# Nanobody swaps against a RelE/ParE family toxin

The target was a bacterial type II toxin-antitoxin system RelE/ParE family toxin.

Target sequence: MPQIKIIFYQEQNGKVPLLEWLDRLPNKVQTKCFVKLERLSQLGHELRRPEADLLRDNIYELRIGFQVINYRILYFFYKNQAIIVSHGLTKEKRVPPLEIDKAITNKNKFEQNPELHTYYQELS

Starting nanobody, numbered sequentially along the chain: QLQLVESGGGLVQAGGSMRLSCAASGSFDDYFVGWHRQAPGKQRELVAAIFNEEPYYDDSVKGRFTISRDNTKNTVYLQMNSLKVEDTAVYYCARTDGYGFSDTYWGQGTQVTVSS

Co-folded model of the target and the binder:
Amino acid sequence: MPQIKIIFYQEQNGKVPLLEWLDRLPNKVQTKCFVKLERLSQLGHELRRPEADLLRDNIYELRIGFQVINYRILYFFYKNQAIIVSHGLTKEKRVPPLEIDKAITNKNKFEQNPELHTYYQELS
Amino acid sequence: QLQLVESGGGLVQAGGSMRLSCAASGSFDDYFVGWHRQAPGKQRELVAAIFNEEPYYDDSVKGRFTISRDNTKNTVYLQMNSLKVEDTAVYYCARTDGYGFSDTYWGQGTQVTVSS
Repeated sequence: MPQIKIIFYQEQNGKVPLLEWLDRLPNKVQTKCFVKLERLSQLGHELRRPEADLLRDNIYELRIGFQVINYRILYFFYKNQAIIVSHGLTKEKRVPPLEIDKAITNKNKFEQNPELHTYYQELS
Repeated sequence: QLQLVESGGGLVQAGGSMRLSCAASGSFDDYFVGWHRQAPGKQRELVAAIFNEEPYYDDSVKGRFTISRDNTKNTVYLQMNSLKVEDTAVYYCARTDGYGFSDTYWGQGTQVTVSS
């Protein structure tokens, strides 16, 4: 199956919310998040419950559990060409509506100017 | 252009051991690096990965396989012990480019065949 590109949302000021969130997590959790992102890249829209689910307004959650802690990465699809990752969070009971609103805002900003909000790796 | 070359595959008896190598034309440092396998008629599956010195293993290989890397040689290894017939597959190494997770580069694969 062709692999779907994953793009991390970048704020206009250069901040990459997912990467800043990952940097605050234990290394074992960071690695597991990348494993789940790789799986999302391979499956795309075929990734479903229990590993992913639709939340609201075409914002999806990727589910990462480690021990008793539940992590979520919020993402959306762009033109069937890419998966855009908005940000990550730790979930207690449910994804707070304000976190979904944040992802919707990032989705709208990305759709208006994708190049401005795409994190690019530097070539070395 | 990044190139990945797997080596070390072949035929081995069940219960045996084998070490796969993946040599890169570029650095593995600070990248997500994984070993995947694909058995005939099955989807490719991630069996082991390493990021920031932290390994991950699929449950089917945990305790039997060990991923490691040598950044001075730009090489990633997969040590496979207590091999089972079910481990028979083509093994691919992969490096996900940058922190953006934007592209994954794949090797051409090396065949591992475990005979009973």

However plausible, all structures and binding effects here were computed, not measured.

## CDR2 against the target helix

With E54->Y in CDR2, the binder was predicted to rank far below the starting design. The glutamate had rested on target N27 and K28, forming a salt bridge with K28 and a backbone hydrogen bond to T31. The mutant had no reliable pose, so I could only suspect the ring's bulk, perhaps together with the lost charge.

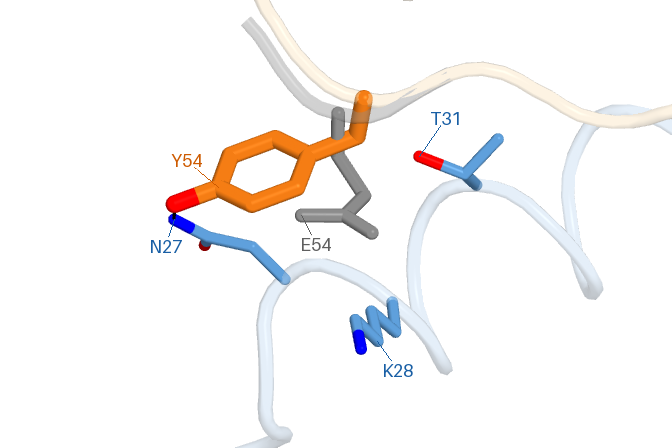
E54->Y near target N27, K28 and T31, with the old side chain gray, the new one orange and target residues blue. In every panel, a dashed line is a polar contact in that particular model; some don't hold up in repeat predictions, and the text doesn't count them.

For the Y56->Q mutant, the computed verdict was a badly impaired binder. The CDR2 tyrosine had covered target V35, and with glutamine the binder could not be placed with confidence. A polar amide was probably a poor partner for that nonpolar side chain.

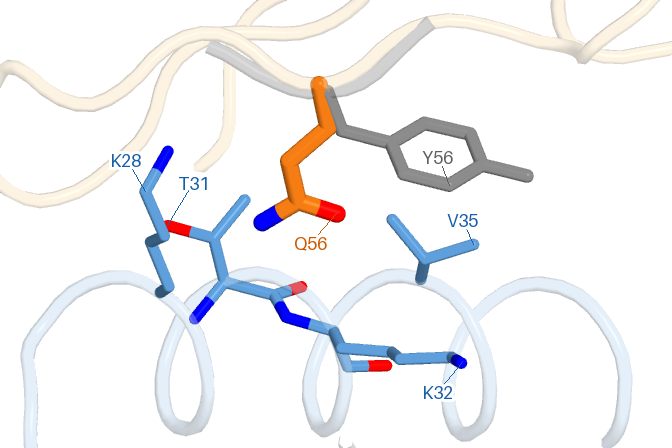
Y56->Q laid onto the earlier pose, beside target K28, T31, K32 and V35.

Predicted binding under F51->S, also in CDR2, was severely impaired. Phenylalanine had leaned on target F34 while its backbone hydrogen-bonded to target T31. No dependable pose emerged with serine, which likely offered too little hydrophobic surface. The starting design remained the incumbent.

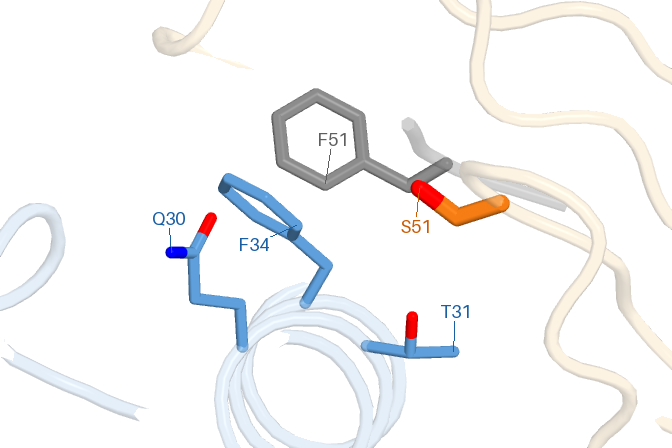
F51->S beside target Q30, T31 and F34.

## CDR3 near target L19 and Q121

The CDR3 swap Y99->R was modelled as affinity-enhancing. Tyrosine had contacted target L19 and Y119. Arginine kept L19 and added a salt bridge to target D23 and a backbone hydrogen bond to target Q121. Its long stem and charged tip plausibly suited a spot with a leucine next to an acid. Binder H36 also met target E38, and binder G100 gained a backbone hydrogen bond to Q121. This mutant became the incumbent.

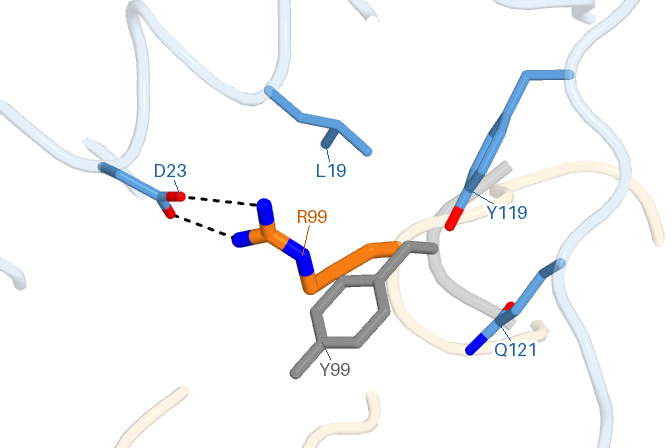
Y99->R among target L19, D23, Y119 and Q121.

With R99->S and G100->P together, the binder ranked alongside the incumbent in the predictions. The pose was different: serine hydrogen-bonded to the backbone of target I6, and proline sat against target I6, F8 and F34. These contacts may have offset the pair's lost links to target L19, D23 and Q121. Neither swap was kept.

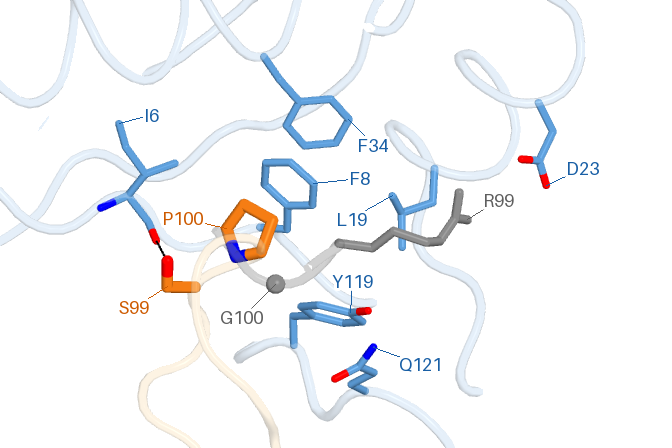
R99->S and G100->P with target I6, F8, L19, D23, F34 and Q121.

## The helix face and neighbouring loops

The predicted verdict on Y56->L was a much weaker binder. Leucine still reached target V35 and added T31 and K32, while binder H36 lost touch with target E38. The contacts did not readily explain so large a drop, but taken with the glutamine result, it suggested a need for tyrosine's broad ring.

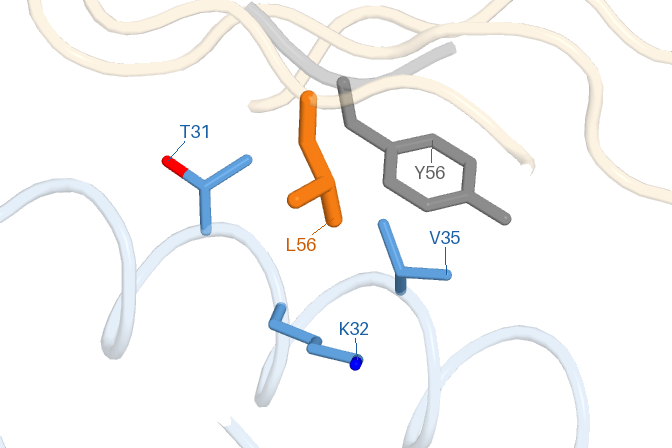
Y56->L against target T31, K32 and V35.

Modelled binding was preserved under Y31->F in CDR1 plus E54->T in CDR2. Binder F31 settled onto target L123, which tyrosine had only grazed. Threonine stayed against target N27 and K28 without the salt bridge. Elsewhere, binder F32 picked up target E38, and binder F51 lost its backbone bond to target T31. The salt bridge thus looked dispensable in this pairing, although F31 may have compensated. The incumbent stayed.

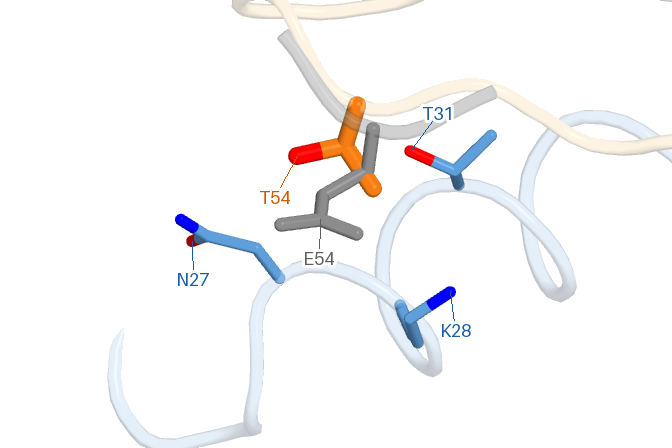
E54->T beside target N27, K28 and T31.

On its own, R99->S was computed to be strongly affinity-reducing. Arginine's contacts with target L19, D23 and Q121 gave way to an uncertain pose. This implied that proline at binder position 100 had made up for the serine in the earlier double mutant.

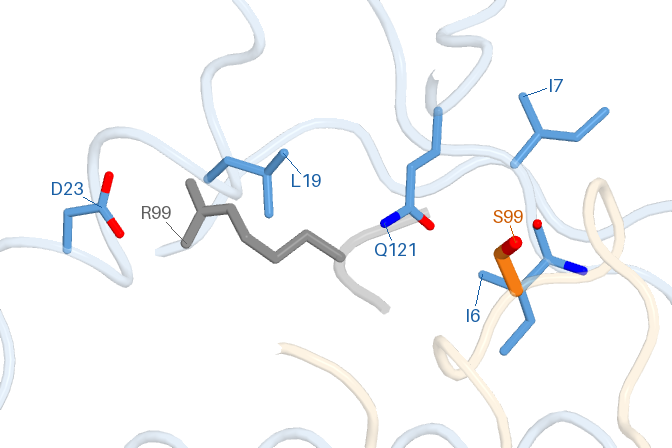
R99->S laid onto the earlier pose, with target I6, I7, L19, D23 and Q121.

With N52->E in CDR2, the binder was expected to fall far below the incumbent. Asparagine had rested against target N27, and the mutant found no trustworthy placement. A longer, charged side chain may have fitted poorly, but that lone contact left the cause unclear.

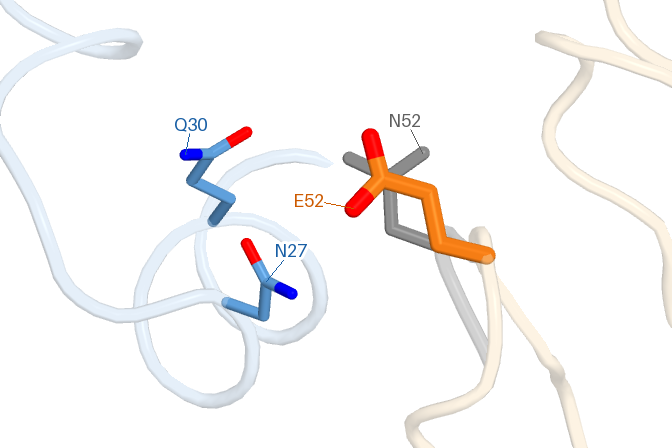
N52->E laid onto the earlier pose, near target N27 and Q30.

For F51->L, the modelled verdict was an improved binder. Leucine kept the incumbent's contacts with target Q30, T31 and F34, including the backbone hydrogen bond to T31, and binder framework residue R44 gained a backbone hydrogen bond to target Q42. The unchanged local contacts did not explain the gain. Given the serine result, the site probably needed a sizeable hydrophobe, with leucine fitting more comfortably than a flat ring. L51 joined R99 in the incumbent.

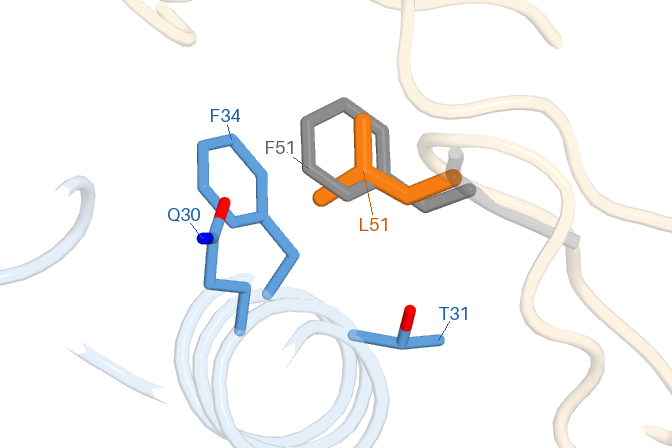
F51->L against target Q30, T31 and F34.

## CDR3 positions 98 to 101

Predicted binding was sharply impaired under the reversion R99->Y. Tyrosine touched target F8, L19, F34 and Y119 and kept the backbone bond to Q121, but the salt bridge to D23 disappeared, as did the bond from binder R44 to target Q42. Broader packing apparently could not replace those polar interactions.

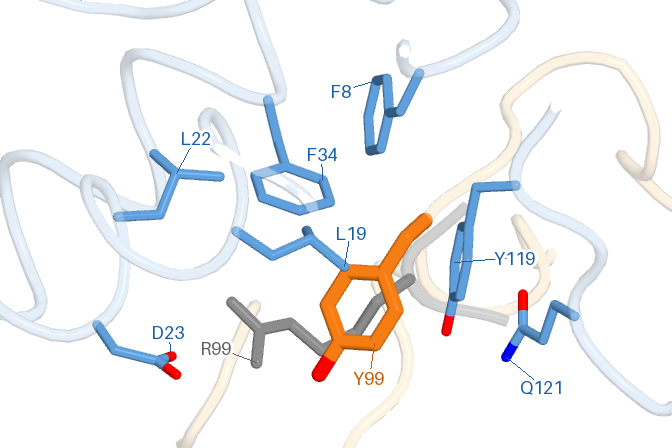
R99->Y among target F8, L19, D23, F34, Y119 and Q121.

G100->N came out as affinity-reducing in the prediction. Glycine had only brushed target I6, F8, Y119 and Q121, and asparagine made similarly faint contact with Y119, Y120 and Q121. It likely restricted the loop's backbone while offering little in return.

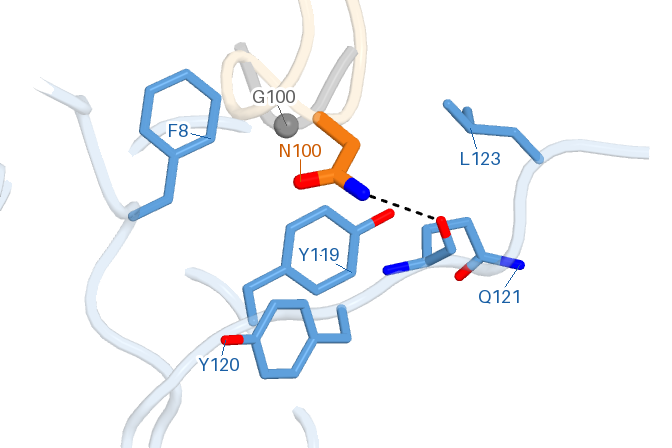
G100->N near target F8, Y119, Y120, Q121 and L123.

With F101->E, the binder's predicted rank was far below the incumbent's. Phenylalanine had lain against target I6, F8, F34, L37 and E38, whereas glutamate yielded no credible pose. Putting a carboxylate into a mostly hydrophobic patch, next to another acid, was presumably costly.

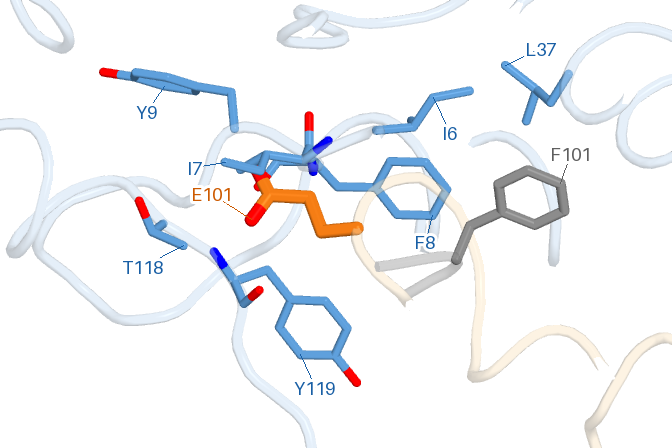
F101->E laid onto the earlier pose, near target I6, I7, F8, Y9, L37 and Y119.

The computed verdict for G98->K with R99->Y was an impaired binder. Lysine reached target F34, where glycine had merely skimmed Q121. Tyrosine lay against target Q121 without arginine's links to L19 and D23, and binder R44 lost its bond to target Q42. Since R99->Y alone had already hurt badly, the lysine could not be blamed for the drop.

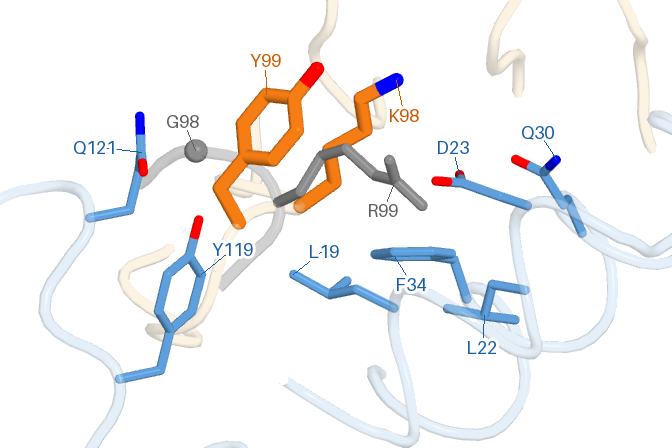
G98->K and R99->Y with target L19, D23, Q30, F34 and Q121.

Binding under G100->I was predicted to suffer. Isoleucine turned glycine's glancing approach into real packing on target F8 and Y119, but the bond from binder R44 to target Q42 was lost. A beta-branched residue may have constrained the loop more than that packing was worth.

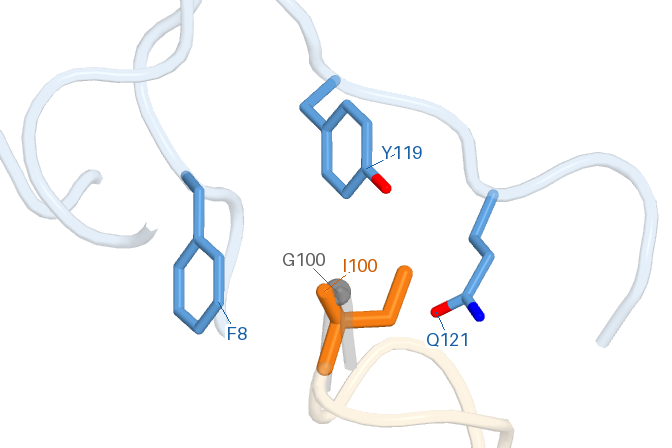
G100->I beside target F8, Y119 and Q121.

The pair R99->Y and G100->N was modelled as affinity-reducing. Tyrosine contacted target F8, L19 and Q121 but could not form the D23 salt bridge, while asparagine hardly reached target K5 and I6. Binder R44 again lost its bond to target Q42. Each swap had also fallen short alone.

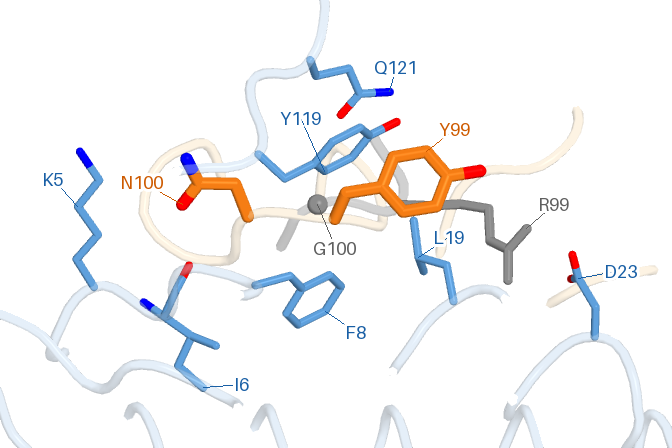
R99->Y and G100->N with target K5, I6, F8, L19, D23 and Q121.

With G100->F, the binder was expected to rank below the incumbent. The ring lay on target Y119, Y120 and Q121, but backbone hydrogen bonds from binder R99 to target Q121 and from binder R44 to target Q42 were lost. As with isoleucine, filling the space beside glycine seemed to disturb the binder's seating.

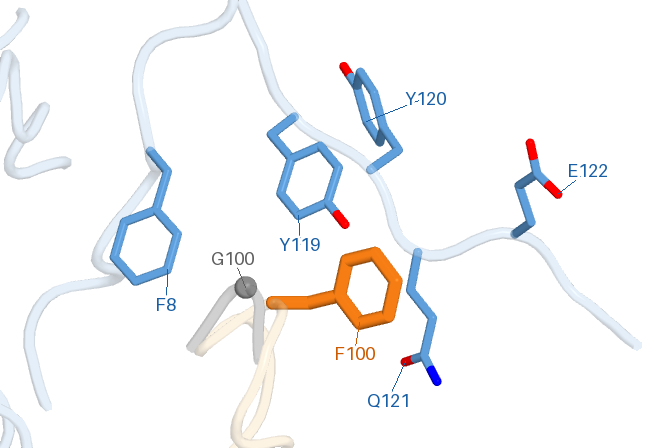
G100->F near target F8, Y119, Y120, Q121 and E122.

For G98->Y with F101->V, the predicted verdict was an improved binder. The pose shifted, and Y98, replacing a glycine that had scarcely met target Q121, took over F101's patch of target I6, F8, F34 and L37. It also hydrogen-bonded to the side chain and backbone of target E38, while valine lay against target K5, I7 and Y120. Tyrosine plausibly suited a greasy patch with an acidic edge, though neither swap was tested alone.

Elsewhere, binder F32 gained packing and T96 a hydrogen bond with target E38, and binder R99 paired backbone to backbone with target Q121. Backbone bonds from binder R44 to target Q42, and from binder L51 and E54 to target T31, were lost. Both swaps were kept.

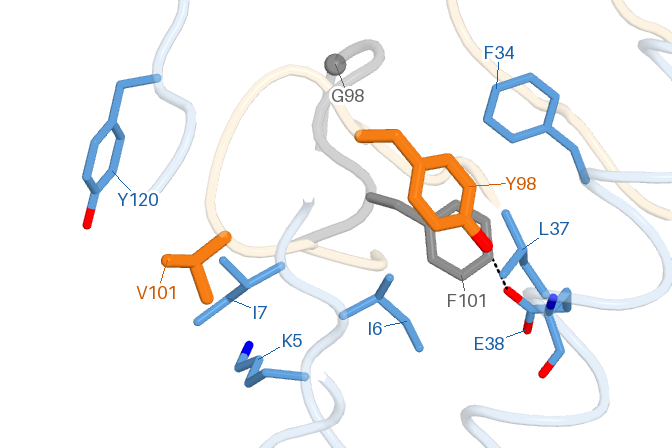
G98->Y and F101->V, with the old binder laid onto the new pose, among target K5, I6, I7, F34, L37, E38 and Y120.

## The interface as a whole

The best design carried F51->L, G98->Y, Y99->R and F101->V. It ranked far above the start in predicted binding, with a confidently modelled interface.

Final sequence: QLQLVESGGGLVQAGGSMRLSCAASGSFDDYFVGWHRQAPGKQRELVAAILNEEPYYDDSVKGRFTISRDNTKNTVYLQMNSLKVEDTAVYYCARTDYRGVSDTYWGQGTQVTVSS

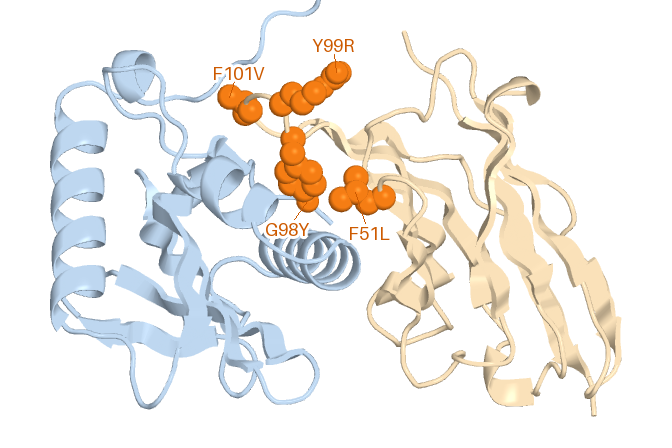
The whole final complex, with the target pale blue, the binder pale orange and side chains that differ from the start as orange spheres.

The predictions favored an aromatic CDR3 residue on the target's I6, F8, F34 and L37 patch, best supplied by Y98 in combination with V101. Along the target helix, they favored leucine at binder position 51 against T31 and F34, and tyrosine at 56 over V35. Binder F32 and L46 also covered that helix, and S102, D103, T104 and W106 engaged target Q3, K5 and I6, but those binder positions were never varied.

Arginine was preferred at binder position 99. Its salt bridge to target D23 was absent from the final interface, where it held Q121, so that bridge may not have been the whole reason. Glycine beat every single swap at binder position 100, and proline broke even in a different pose alongside S99. Glutamate at binder position 54 paired with target K28, with threonine tolerated alongside Y31->F.

On the binder, the predictions disfavored serine at 51, glutamate at 52 or 101, tyrosine at 54, glutamine or leucine at 56, and tyrosine or a lone serine swap at 99. They also gave little reason to chase contacts for their own sake, since several side chains touched more of the target and still ranked lower.